The target is a winged helix-turn-helix transcriptional regulator from the Terrabacteria group.

Target sequence: MDPDRASDGWSVLADATRRAIVARLAEGPQAVGQLAAELPVSRSAVSQHLKILKDAGLVSEHAVGTRRIYRLNPTAVAALRDQLDTFWQRAMALYAS

Starting binder: SSEFSFLGKKFKPEHEFSGGDKISLKSMRFKKGTLEIEVEVSKDSDVEKVSNFIKTAMKPILGMEDLEVVVKIEKFKEKEEKQ

The predicted pose of the binder on its target:
């Protein structure tokens, strides 16, 4: 993954609502209405967060009939995993000291 | 699959430390604005010390000081003790 794009990925996830959306999408694809029903934010706020996540490459959308379904981008998932692996190993190195 | 996990294919889950502590990461899940971290520790490990360290270390490293971290700790089972 491009280092500039990986840095933007965690910057986008600094927002607690966007983290919650990502967590829900990790359990499976979701429509805006499904996400809004389970989060303490409006449907329009969910849509705005999804646009930010999509522009950052973390989610993609797919049309099913008249509904738009969002899912995590597999490449973005791999990039987050690599970053957390790095963070975990840094934490373990500090524990040893 | 519908499951999300932060553990990658090349991730090294176990770390051994001087003093005999062992810490093994079992899962790391991002759930409802909370980072859930599940670890196994050696049977003589100080559970409270390990838990507090992980919670304290992960927030600054991630740069997300408002992030809630939940740590679940289990002791290693004795079935195949090798050390």
């Amino acid at each position: 993954m491009d280092p500039d794009r990986a840095s933007d990925g965690w910057s986008v996830l600094a927002d607690a609502t966007r983290r919650a959306i990502v967590a829900r999408l990790a359990e499976g694809p979701q429509a805006v209405g499904q996400l809004a029903a389970e989060l303490p934010v409006s449907r329009s706020a969910v849509s705005q967060h999804l646009k930010i996540l999509k522009d950052a490459g973390l989610v993609s959308e797919h049309a099913v009939g008249t509904r738009r379904i969002y899912r995590l981008n597999p490449t973005a998932v791999a990039a987050l995993r690599d970053q957390l692996d790095t963070f975990w190993q840094r934490a373990m190195a500090l524990y040893a000291s | 699959s519908s499951e999300f996990s932060f553990l990658g294919k090349k991730f090294k889950p176990e770390h051994e430390f001087s003093g005999g502590d062992k810490i093994s990461l079992k899962s790391m899940r991002f759930k409802k604005g909370t980072l859930e971290i599940e670890v196994e520790v050696s049977k003589d490990s100080d559970v409270e010390k390990v838990s507090n360290f992980i919670k304290t270390a992960m927030k600054p490293i991630l740069g997300m000081e408002d992030l809630e971290v939940v740590v679940k700790i289990e002791k290693f089972k004795e079935k195949e003790e090798k050390q």

Every structure and outcome here is computed, and none is measured.

## Design 1

The predicted effect of changing binder leucine 62 to phenylalanine is neutral. The leucine packs against target Trp10 and Phe87. The ring keeps only Trp10, while binder Met58 picks up Phe87, perhaps compensating. The starting binder remains the working design.

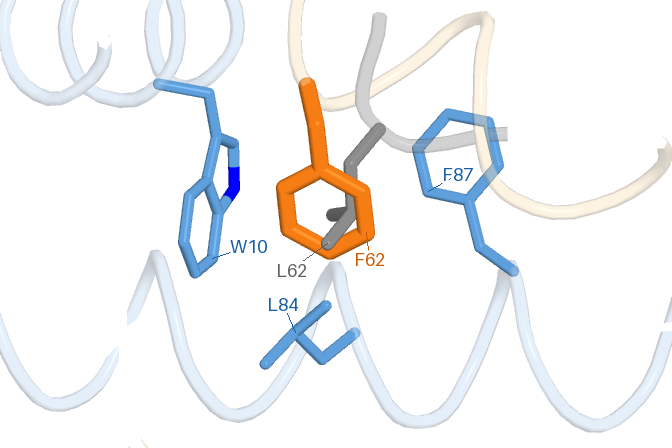
Leucine 62 to phenylalanine near target Trp10, Leu84 and Phe87, with the old side chain gray, the new one orange and target residues blue. In every panel, a dashed line is a polar contact in that particular model; the text follows the consensus of the predictions, so the two can differ.

## Design 2

With aspartate 21 changed to glutamine, the binder is expected to associate about as readily as the working design. Both side chains hydrogen-bond to target Tyr95, so the charge seems dispensable. Glutamine also lies against that tyrosine, but is not kept.

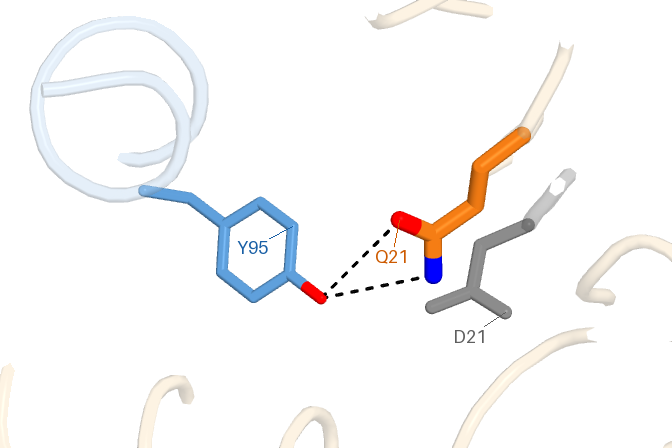
Aspartate 21 to glutamine beside target Tyr95.

## Design 3

Lysine 31 to valine is likely a wash. Neither side chain at this loop position touches the target consistently, which probably explains the indifference. Lysine stays.

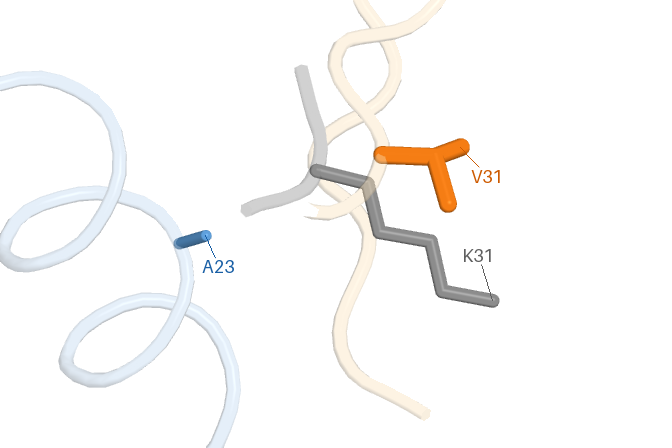
Lysine 31 to valine, with target Ala23.

## Design 4

The binder carrying histidine 15 to glutamine is predicted to outperform the working design. Glutamine preserves this loop's contact with target Met92 and adds a hydrogen bond to target Gln89, plausibly because its flexible amide can reach a partner the ring cannot. This becomes the working design.

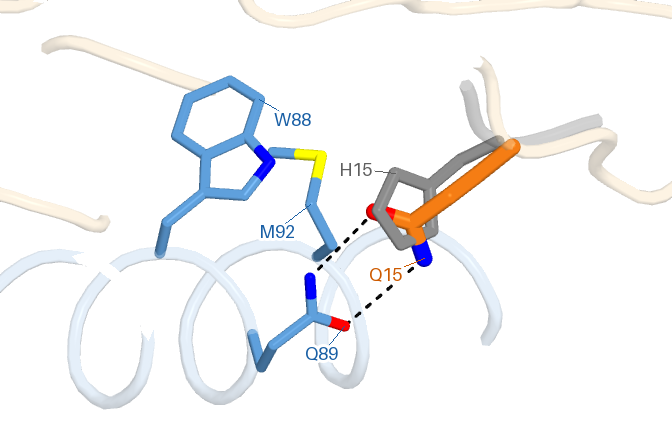
Histidine 15 to glutamine near target Trp88, Gln89 and Met92.

## Design 5

Under phenylalanine 30 to glutamine, isoleucine 54 to histidine and aspartate 66 to glutamate, the modelled interface becomes far weaker. Beforehand, Phe30 rests on target Trp10 and Arg19, Ile54 meets target Trp88, and Asp66 grazes target Ala14 and Arg19. Afterward, the binder cannot be placed reliably. Making two hydrophobic contacts polar is a plausible cause, though the three effects are inseparable. All are discarded.

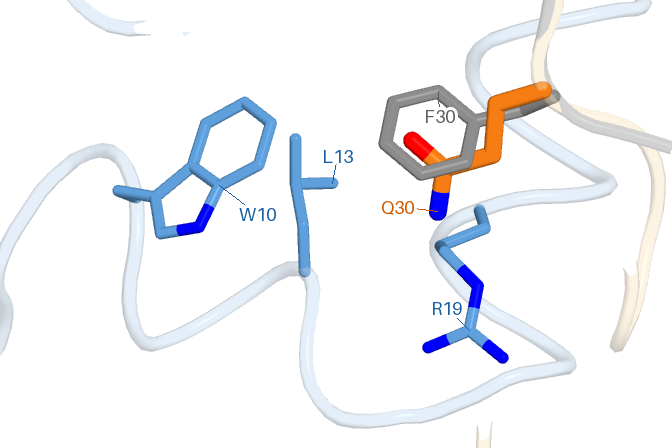
Phenylalanine 30 to glutamine, overlaid on the earlier pose, with target Trp10, Leu13 and Arg19.

## Design 6

Together, phenylalanine 17 to leucine, methionine 28 to valine and phenylalanine 53 to methionine have a neutral predicted effect. Each replacement touches less of the target: position 17 loses Ala96, position 28 loses Trp88, and position 53 loses Ala91 and Leu94. Continued hydrophobic cover of target Leu84, Met92 and Tyr95 may suffice. None is carried forward.

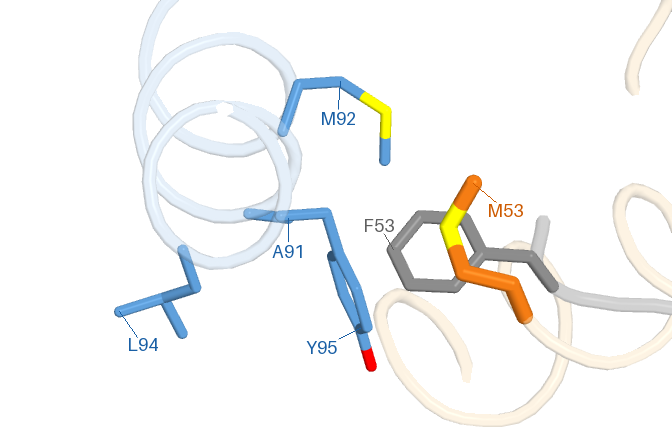
Phenylalanine 53 to methionine among target Ala91, Met92, Leu94 and Tyr95.

## Design 7

The leucine 67 to aspartate variant is expected to bind about as readily as the working design. The leucine leans on target Arg19, whereas aspartate forms no lasting contact despite its complementary charge. This loop contact appears expendable, and the working design is unchanged.

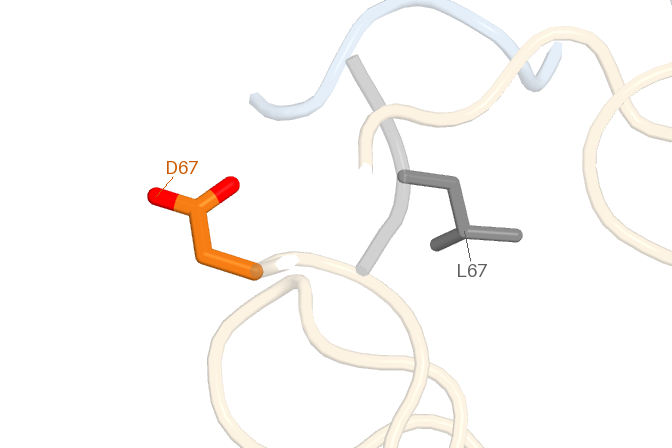
Leucine 67 to aspartate, with the old binder overlaid on the new pose and no target residue close enough to draw.

## Design 8

Phenylalanine 4 to histidine likely makes little difference. The phenylalanine touches target Ala23, while histidine has no stable partner. New packing of binder Leu7 against target Trp10 and Leu80 may offset the loss. Histidine is not adopted.

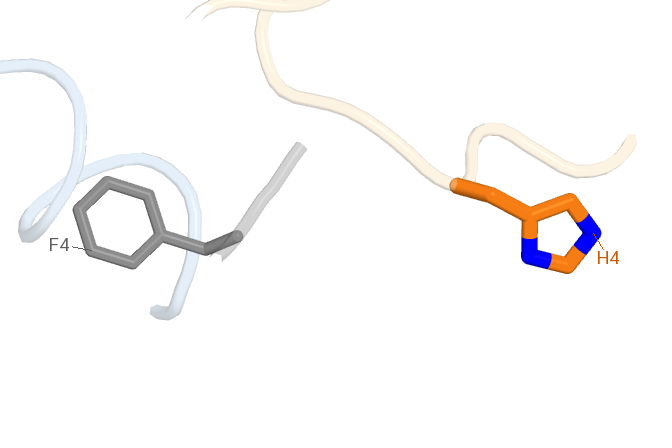
Phenylalanine 4 to histidine, with the old binder overlaid on the new pose and no target residue within drawing range.

## Design 9

Carrying serine 18 to lysine, lysine 32 to valine and phenylalanine 53 to histidine, the binder is predicted to surpass the working design. Position 18 only skims the target's C-terminus, before and after. Position 32 trades a glancing contact with target Pro40 for a backbone hydrogen bond to target Arg19. On the binder's helix, His53 keeps target Leu94 and Tyr95, loses Met92, and hydrogen-bonds to the backbone of Ala91, which a phenyl ring cannot do. Either new bond could contribute. All three substitutions enter the working design.

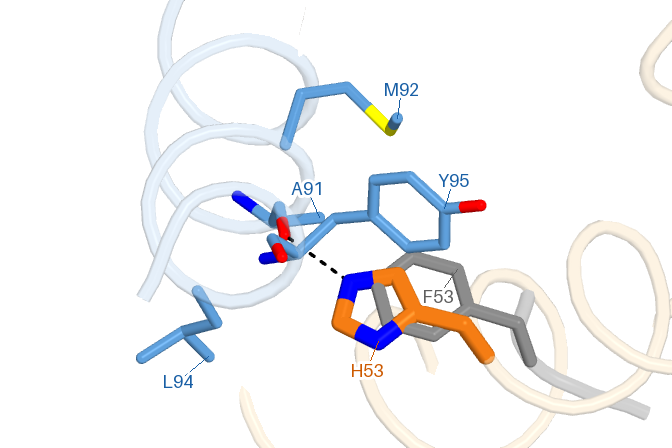
Phenylalanine 53 to histidine among target Ala91, Met92, Leu94 and Tyr95.

## Design 10

With glutamine 15 to methionine, aspartate 21 to glutamine and histidine 53 to alanine, the computed interface weakens. Position 15 exchanges a light touch on target Gln89 for packing on Met92. Gln21 still hydrogen-bonds to target Tyr95, but Ala53 forfeits the bond to target Ala91, and the binder shifts. Since Gln21 alone is neutral in an earlier background, suspicion falls on the other two. The set is dropped.

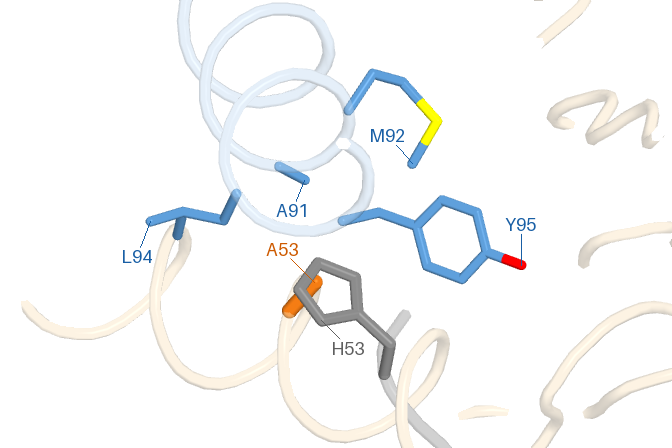
Histidine 53 to alanine, with target Ala91, Met92, Leu94 and Tyr95.

## Design 11

The predicted effect of phenylalanine 30 to threonine is detrimental. From its strand, the ring spans target Trp10 and Arg19, whereas the small, polar threonine merely brushes Trp10. As design 5 also suggests, this site seems to need a large nonpolar surface. Phe30 stays.

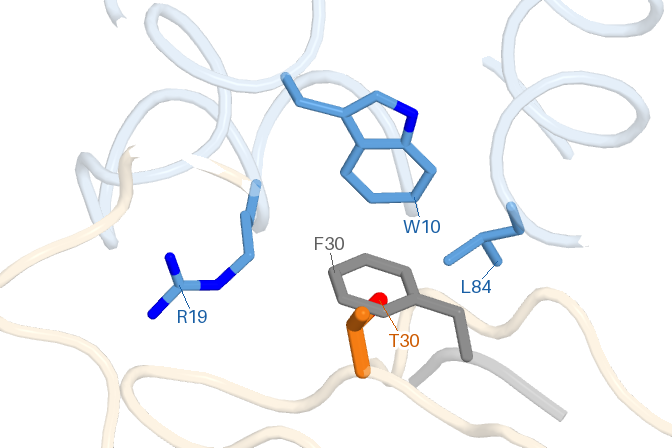
Phenylalanine 30 to threonine near target Trp10, Arg19 and Leu84.

## Design 12

The phenylalanine 4 to tyrosine variant is expected to associate far more readily than the working design. The ring moves from target Val22 and Ala23 to Arg24 and Glu27, charged surroundings that may suit its hydroxyl. The binder shifts too, with its Phe6 leaving target Trp10, Leu80 and Arg81 for Leu13, Arg19 and Val22. The gain may reflect this whole rearrangement. Tyr4 joins the working design.

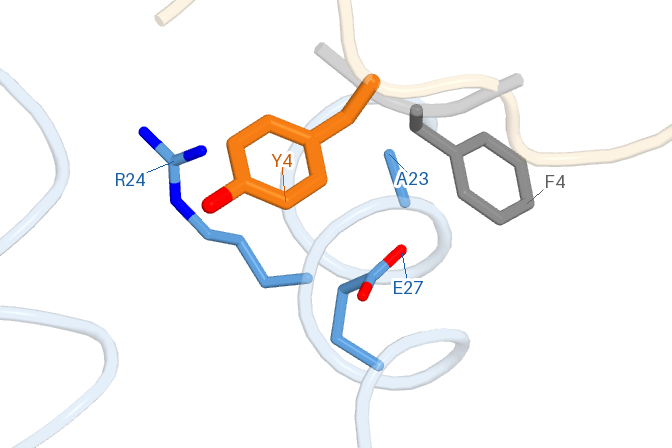
Phenylalanine 4 to tyrosine, with the old binder overlaid on the new pose, near target Ala23, Arg24 and Glu27.

## Design 13

Isoleucine 61 to glycine is likely a major setback. The isoleucine packs against target Phe87, Arg90 and Ala91, while glycine retains only a faint contact with Phe87. Removing the side chain probably leaves a gap and may loosen the binder's helix. Ile61 is retained.

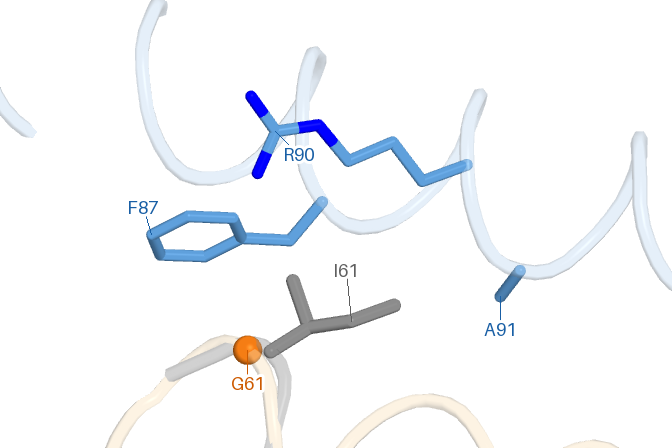
Isoleucine 61 to glycine facing target Phe87, Arg90 and Ala91.

## Design 14

The binder carrying phenylalanine 17 to leucine is predicted to underperform the working design. Phe17 now has no persistent target contact, yet leucine reaches target Met92 and Tyr95. The cost may lie elsewhere, as binder Phe6 loses target Leu13 and binder Gly8 loses its backbone hydrogen bond to target Arg81. Design 6 tolerates this leucine, so context seems to matter. Phe17 stays.

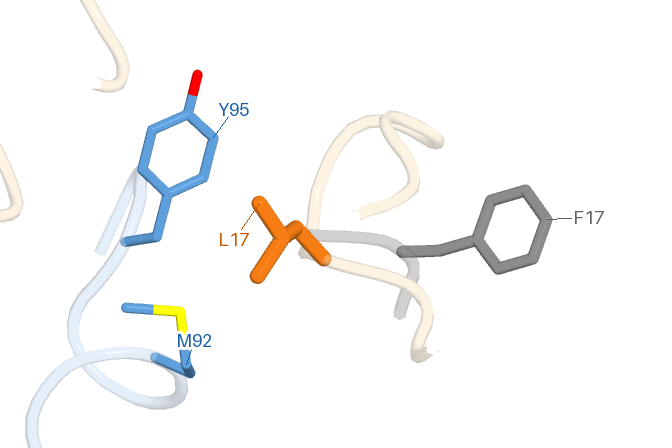
Phenylalanine 17 to leucine beside target Met92 and Tyr95.

## Design 15

Under phenylalanine 17 to leucine, valine 50 to leucine and methionine 64 to isoleucine, the interface is expected to weaken. Leu17 again meets target Met92 and Tyr95, and position 50 keeps Tyr95. The shorter, branched Ile64 holds target Trp10 and Ala14 but gives up Leu13 and Arg19. Binder Tyr4 also loses target Arg24 and Glu27. Leu17 alone is already unfavorable, so the others cannot be judged. None is kept.

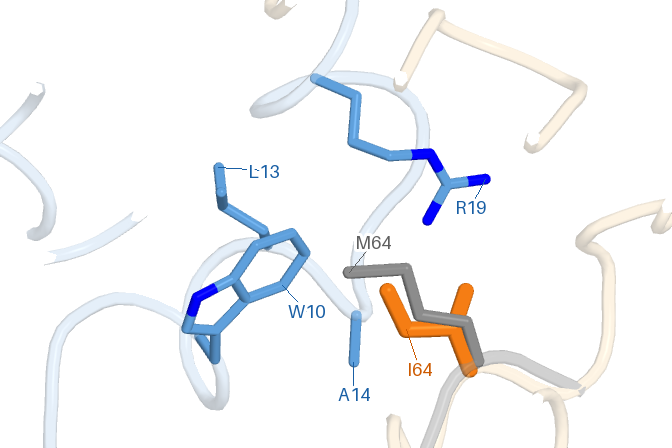
Methionine 64 to isoleucine near target Trp10, Leu13, Ala14 and Arg19.

## Design 16

The predicted effect of isoleucine 54 to leucine is strongly detrimental. Both isomers pack on target Trp88, so that contact does not explain the result. Different branching may disturb how the helix sits, since distant contacts vanish, including binder Tyr4 with target Glu27 and binder Gly8 with target Arg81. Ile54 remains.

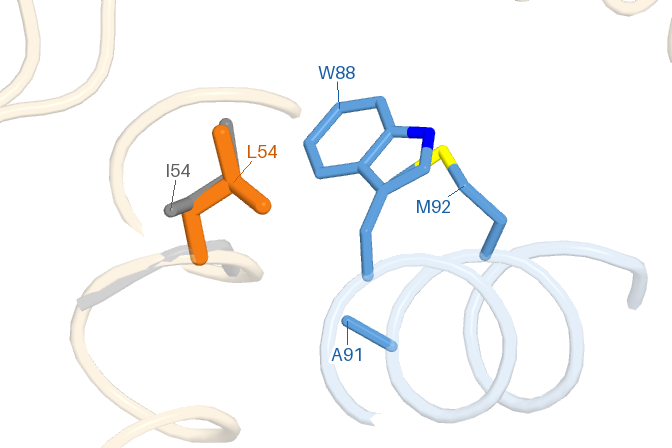
Isoleucine 54 to leucine near target Trp88, Ala91 and Met92.

## What the predictions favor

Design 12 is the best overall, with far better predicted binding than the starting binder. It carries Tyr4, Gln15, Lys18, Val32 and His53.

Final binder: SSEYSFLGKKFKPEQEFKGGDKISLKSMRFKVGTLEIEVEVSKDSDVEKVSNHIKTAMKPILGMEDLEVVVKIEKFKEKEEKQ

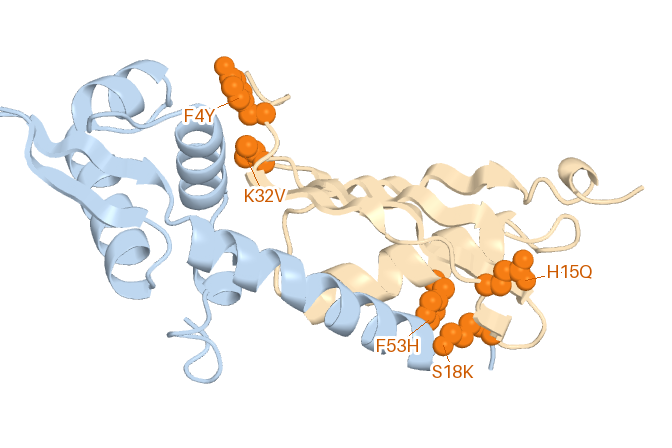
The final complex, with the target pale blue, the binder pale orange and side chains that differ from the start as orange spheres.

The predictions favor hydrophobic cover of the target's Trp10 and its helix from Leu84 to Met92. The best-supported binder residues are a large ring at 30 against Trp10, isoleucine at 54 against Trp88, and a bulky aliphatic side chain at 61 against Phe87, Arg90 and Ala91.

Around this core, they favor side chains that combine packing with polarity. Tyrosine at 4, beside target Arg24 and Glu27, gives the largest single gain. Glutamine at 15 helps, although its bond to target Gln89 does not persist in the final model. Histidine at 53, bonded to target Ala91, is supported only in combination with Lys18 and Val32. Position 21 can hydrogen-bond to target Tyr95 through either an acid or an amide.

The substitutions to avoid are small or polar residues at 30, glycine at 61, leucine at 54 and, in the final background, leucine at 17. An added local contact or a conservative swap can still lower predicted binding when the rest of the interface moves.